Student: A phenylalanine in a loop sits at the heart of this site on bacterial redox-active disulfide protein 2, the target of a 78-residue minibinder.

The target sequence: MKIKVLGPGCTNCKVLHETTQQALAELGLQAELEYVQDMDEIGKYIFATPGLVIDEEVVHQGKPLPNREKIRGWIESRKQ

The starting binder: SSEAEKRRLFRRIVARHSRYLARRTPRDARRLARALRRLMTRQVKHWSPATMRDMLENATEDELRFFERNVLREARSQ

The predicted pose of the binder on its target:
Amino acid sequence: MKIKVLGPGCTNCKVLHETTQQALAELGLQAELEYVQDMDEIGKYIFATPGLVIDEEVVHQGKPLPNREKIRGWIESRKQ
Amino acid sequence: SSEAEKRRLFRRIVARHSRYLARRTPRDARRLARALRRLMTRQVKHWSPATMRDMLENATEDELRFFERNVLREARSQ
């Protein structure tokens, strides 16, 4: 499972990245987490930051930000 | 089907944002609408119907500003 947080480093982007790290830690999962800040790479997926991508699927973009429980649910529903 | 739903939602998203661009920059509206469609056409393979429904219902001023910036970047790459 590969997870990408997409954002150029704004406050909301950092919050989404931290919340995603916390969700992964709670699940005890060995998932590859990448924080993508390059706007050209971000633009391949979304047009509203921040974004969250799980296995090449955008599960979230823009505001309002998802909470840790919602992120955990998206991860759990896709792991099997 | 999920593909048919995505096509319907995609058309609505493009139409809504094209109307926004036409109000903001009427002189450039057609050029920017083409850039918008090219940008979203590349992105839509990564979108779920749930995300697309959110895009139709929850647009904010911050999303619209970022959207404008990305469309302008796409238009310049022409």

Tutor: Every structure and binding effect here comes from computation, and none from measurement. The binder surrounds that target residue, Phe47, with His17, Met40, Trp47, Met55, Phe66 and Phe67. Each mutant is built on, and compared with, the best design so far.

Student: What does His46Phe/Ser48Lys do, in helix 2 and the following loop?

Tutor: Computed binding goes down sharply. Binder His46 rests against target Tyr45 and hydrogen-bonds to the backbone of Glu56 and Val58, while binder Ser48 only grazes the target. The mutant cannot be placed reliably, and neither substitution can be blamed alone.

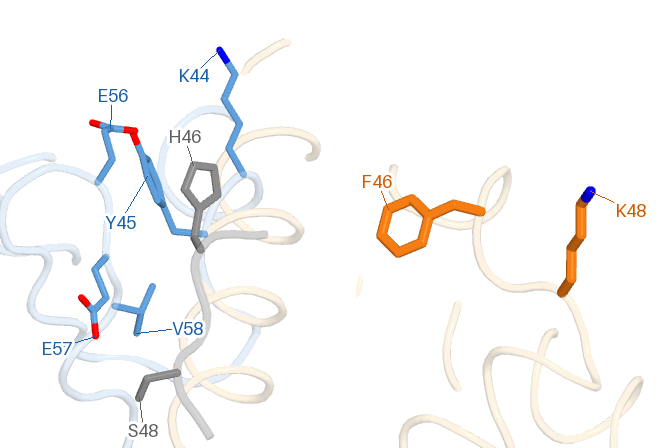
His46Phe/Ser48Lys is overlaid on the earlier pose, with old side chains gray, new ones orange, and target residues including Tyr45, Glu56 and Val58 blue. Each close-up shows one of several predicted models, with close polar atoms joined by dashes; the text goes by what most predictions agree on, which may be fewer bonds.

Student: And Gln43Ala, in helix 2?

Tutor: It comes out far behind in the prediction, with no dependable pose. Glutamine hydrogen-bonds to the backbone of target Gly43 and Ile46 and leans on Tyr45. Alanine's methyl group cannot supply those bonds, which probably explains the loss.

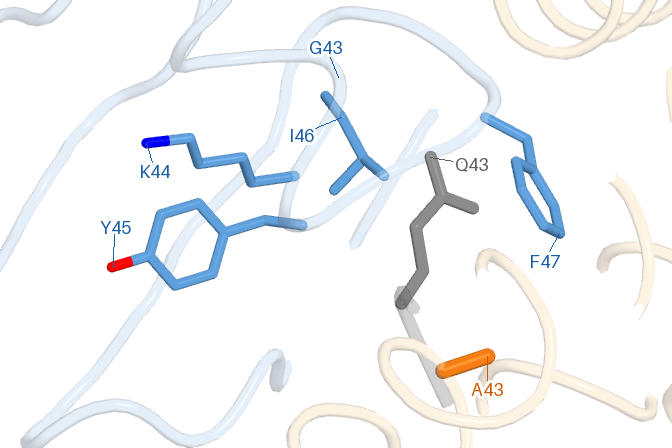
Gln43Ala is shown with target Gly43, Tyr45 and Ile46.

Student: What about Met40Tyr/Thr51Ser, in helices 2 and 3?

Tutor: The pair underperforms badly in silico. Binder Met40 touches target Phe47, and binder Thr51 hydrogen-bonds to the target's Val58 backbone. Tyrosine adds bulk and serine drops a methyl group, but with the new pose uncertain, either could be responsible.

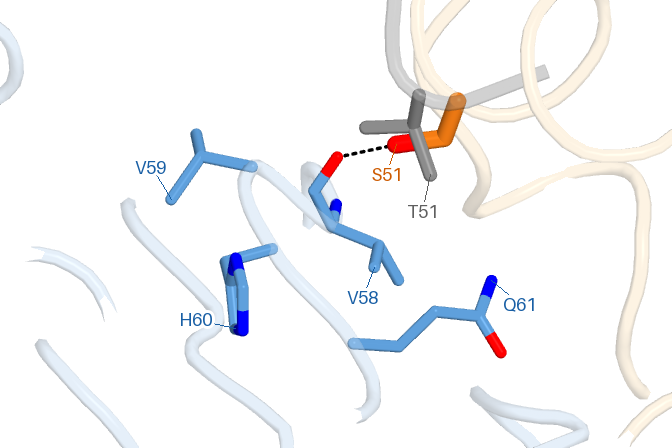
Thr51Ser is shown with target Val58 through Gln61.

Student: How does Gln43Trp fare?

Tutor: It comes out behind in the prediction, and its contacts are unclear. A large ring presumably cannot reproduce the hydrogen bonds that glutamine's amide offers the target backbone.

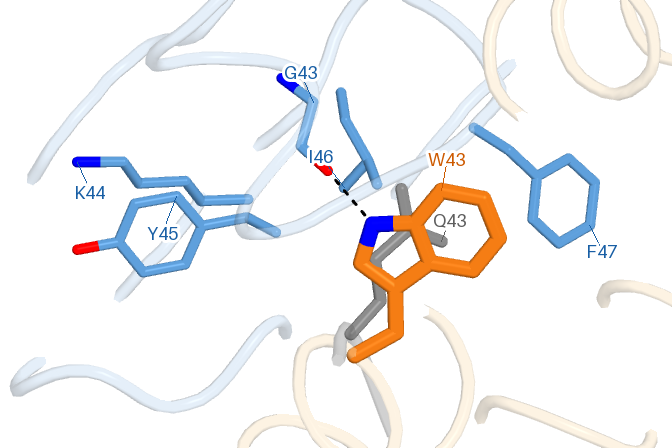
Gln43Trp appears beside target Gly43 through Phe47.

Student: And Ser48Gln, in the binder's loop?

Tutor: Computed binding goes down. Serine only brushes target Glu57 and Val58, and the mutant has no trustworthy placement, so the contacts don't explain this.

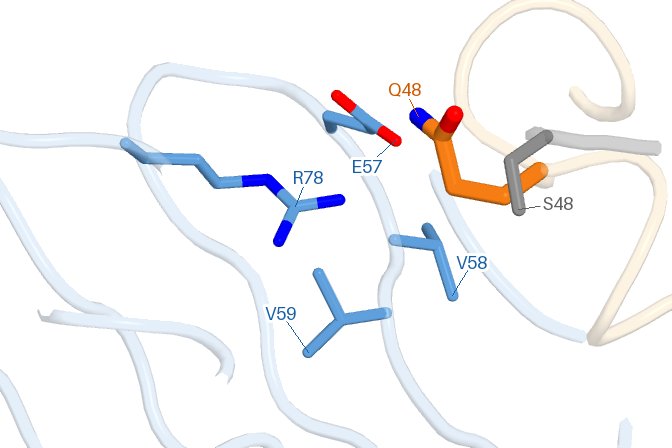
Ser48Gln is overlaid on the earlier pose near target Glu57, Val58 and Val59.

Student: What happens with Trp47Val/Asn70Ile, in that loop and helix 4?

Tutor: This mutant underperforms in silico, leaving its pose unresolved. Binder Trp47 lies against target Phe47 and Val58 and hydrogen-bonds to the Tyr45 backbone, whereas binder Asn70 hardly reaches target Met39. Losing the indole seems the likelier cause, though the pair cannot establish that.

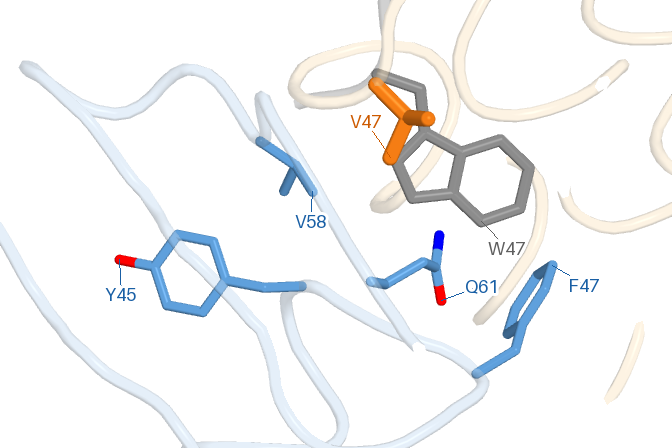
Trp47Val is shown with target Tyr45, Phe47 and Val58.

Student: What of His46Trp?

Tutor: It falls far behind in the prediction, without a reliable pose. Tryptophan is still aromatic, but may be unable to match histidine's fit between target Tyr45 and the Glu56 backbone.

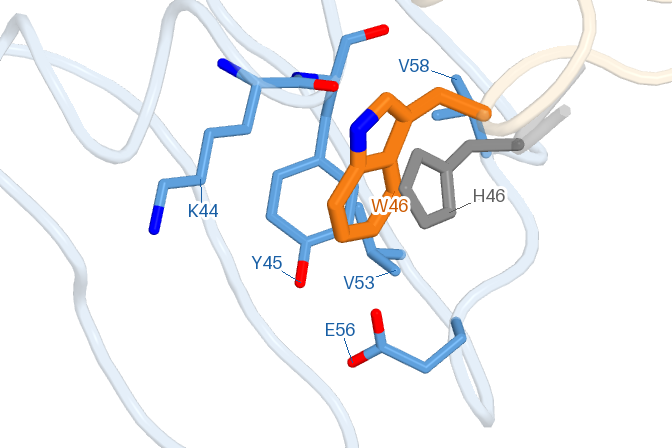
His46Trp is overlaid on the earlier pose near target Tyr45, Glu56 and Val58.

Student: And Phe67Trp, in helix 4?

Tutor: Computed binding drops. The original ring sits against target Phe47. The larger indole may crowd it, although the new arrangement is too uncertain to tell.

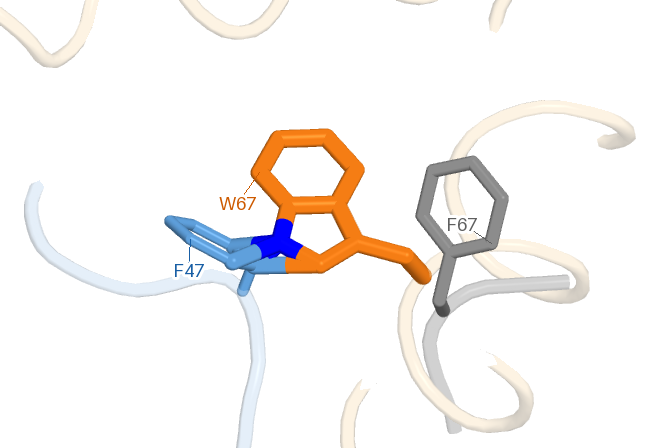
Phe67Trp appears beside target Phe47.

Student: How about Gln43Ala/Phe66Asp?

Tutor: It underperforms heavily in silico and cannot be positioned with confidence. Binder Phe66, in helix 4, covers target Met39, Phe47, Ala48 and Thr49. Since Gln43Ala alone already brings a large predicted loss, this says little about the aspartate.

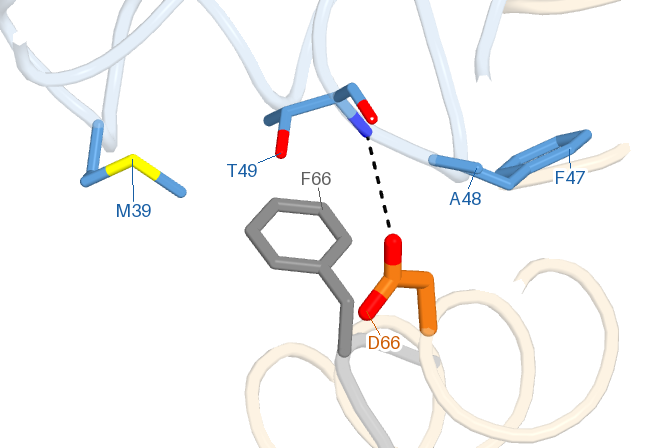
Phe66Asp is shown with target Met39, Phe47, Ala48 and Thr49.

Student: What does Glu63Asn do, also in helix 4?

Tutor: It outperforms the starting binder in silico and becomes the best design so far. Glutamate touches target Ala48 and Gly62 and hydrogen-bonds to the Lys63 backbone. Asparagine keeps that bond and nestles against Gly62 and Lys63, so a shorter, neutral side chain may suit this target loop. Meanwhile, binder Phe66 loses contact with target Met39, Phe47 and Ala48.

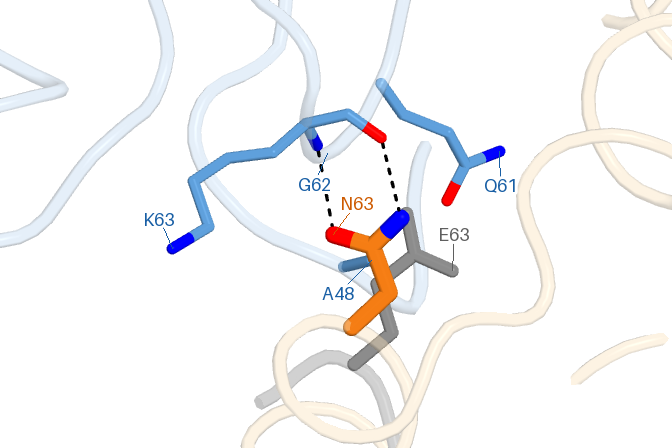
Glu63Asn is shown with target Ala48, Gly62 and Lys63.

Student: With Asn63 carried forward, what about Met40Arg?

Tutor: Computed binding goes down steeply, and no clear pose emerges. Methionine offers target Phe47 a flexible, nonpolar surface, and a charge is probably costly to bury there.

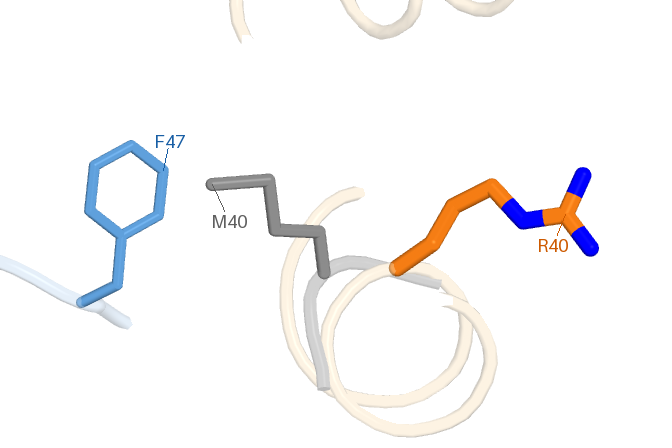
Met40Arg appears beside target Phe47.

Student: And His46Asn?

Tutor: The prediction puts it far behind. The main-chain hydrogen bond with target Val58 survives, but the Tyr45 contact and the bond to the Glu56 backbone disappear. Elsewhere, binder Leu36, Leu39 and Gln43 meet target Phe47 as binder His17 leaves it, and binder Thr51 loses its bond to the target. Histidine's particular shape and polarity seem to help seat the whole interface.

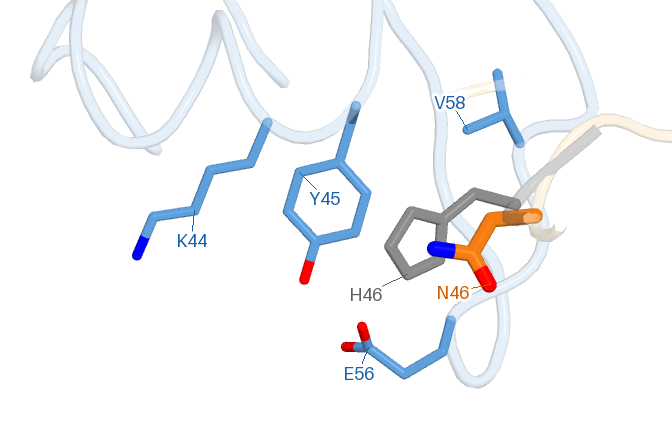
His46Asn is shown with target Tyr45, Glu56 and Val58.

Student: What does Gln43Ala do in the binder that carries Asn63?

Tutor: It again underperforms by a wide margin in silico, with its placement in doubt. The bonds to the backbone of target Gly43 and Ile46 apparently still matter.

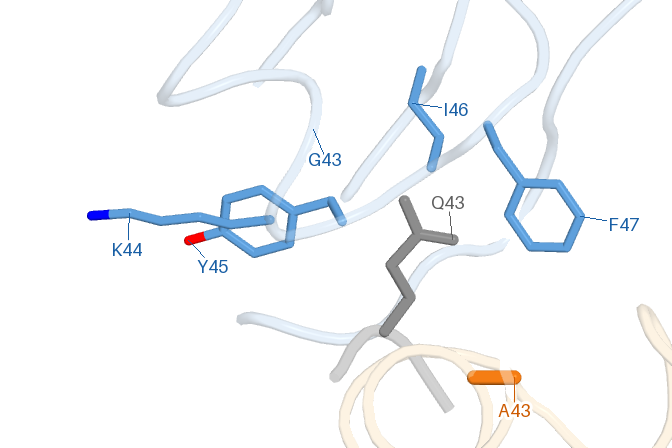
Gln43Ala appears beside target Gly43 through Phe47.

Student: How does Trp47Ala fare?

Tutor: Computed binding goes down greatly, and the pose becomes unreliable. This time the tryptophan changes alone. Alanine is presumably too small to bridge target Phe47 and Val58, and its side chain cannot hydrogen-bond to the Tyr45 backbone.

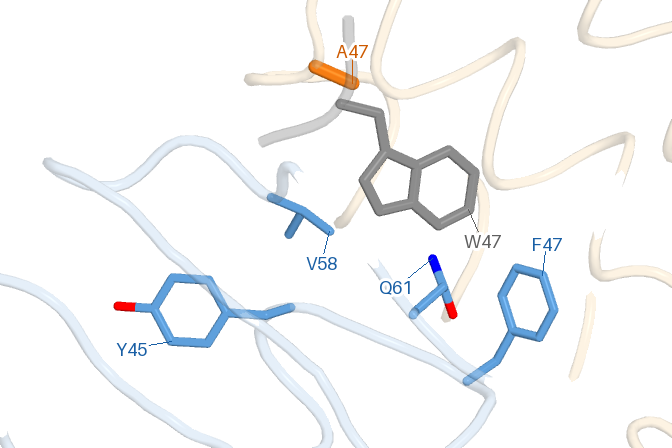
Trp47Ala is overlaid on the earlier pose near target Tyr45, Phe47 and Val58.

Student: And Asn70Phe?

Tutor: It comes out far ahead in the prediction and is kept. In the best design so far, binder Asn70 hydrogen-bonds to the backbone of target Phe47. Phenylalanine trades that bond for packing across target Met39, Ile42, Gly43, Phe47 and Thr49, while binder Asn58 parts from target Pro64. Covering this largely nonpolar patch probably outweighs those losses.

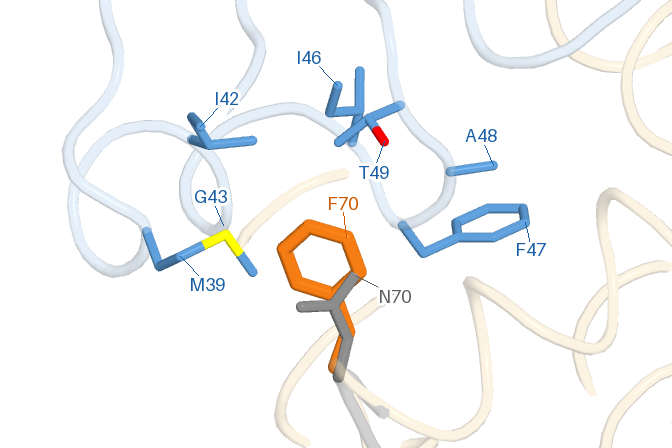
Asn70Phe is shown with target Met39, Ile42, Gly43, Phe47 and Thr49.

Student: On top of Asn63 and Phe70, what does Met55Ile/Phe66Asp do?

Tutor: Computed binding goes up, so both substitutions stay. In helix 3, isoleucine touches target Phe47 and Gln61 just as methionine does. Binder Phe66 by now contacts only target Ala48; aspartate keeps that contact and adds hydrogen bonds to the backbone and side chain of target Thr49. Those bonds are a plausible reason, but the effects of the two substitutions cannot be separated.

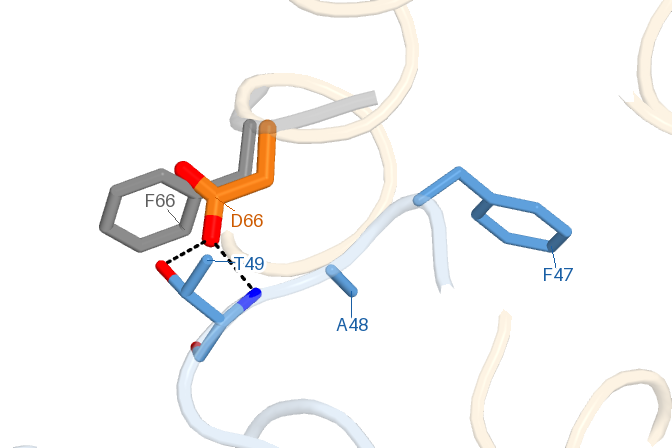
Phe66Asp appears beside target Phe47, Ala48 and Thr49.

Student: What about Thr51Ile/Asp66Gln?

Tutor: It comes out about level in the prediction and is not carried forward. Isoleucine gives up threonine's bond to the target's Val58 backbone, but still touches that residue and reaches His60. Glutamine preserves the hydrogen bonds to target Thr49 and also rests against it, while binder Arg73 loses contact with target Met39. Gains and losses may cancel.

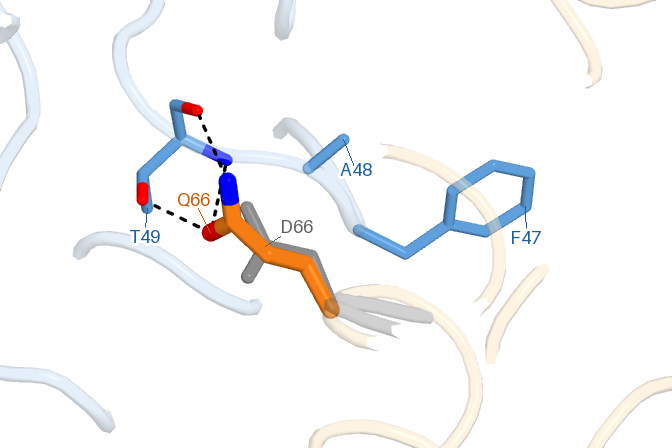
Asp66Gln is shown with target Phe47, Ala48 and Thr49.

Student: Which design is best overall?

Tutor: The one carrying Met55Ile/Glu63Asn/Phe66Asp/Asn70Phe. It far outperforms the starting binder in silico, and its interface is modelled with confidence.

Its sequence: SSEAEKRRLFRRIVARHSRYLARRTPRDARRLARALRRLMTRQVKHWSPATMRDILENATEDNLRDFERFVLREARSQ

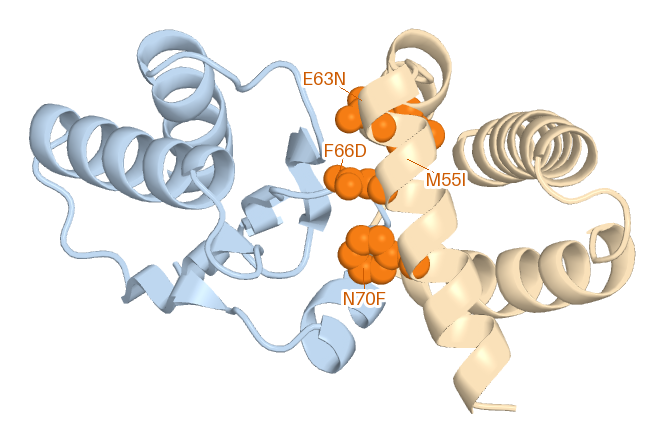
The whole final complex shows the target in pale blue and the binder in pale orange, with side chains that differ from the start as orange spheres.

Student: So what does this target want from a binder?

Tutor: The predictions favor a mostly nonpolar enclosure for target Phe47, built from binder His17, Met40, Trp47, Ile55, Phe67 and Phe70, with the ring at position 70 also covering the patch around target Met39 and Ile42. Beside it, they favor side chains that hydrogen-bond to the target backbone: glutamine at binder position 43, histidine at 46, tryptophan at 47 and asparagine at 63.

At binder position 66, either aspartate or glutamine can bond to target Thr49, though neither is assessed alone. Binder Asp62 and Arg73 form modelled salt bridges with target Lys63 and Asp40, but their worth is untested.

The predictions argue against shrinking binder Trp47, putting arginine in place of Met40, enlarging Phe67 or Ser48, and swapping Gln43 or His46 for either smaller side chains or bulkier rings.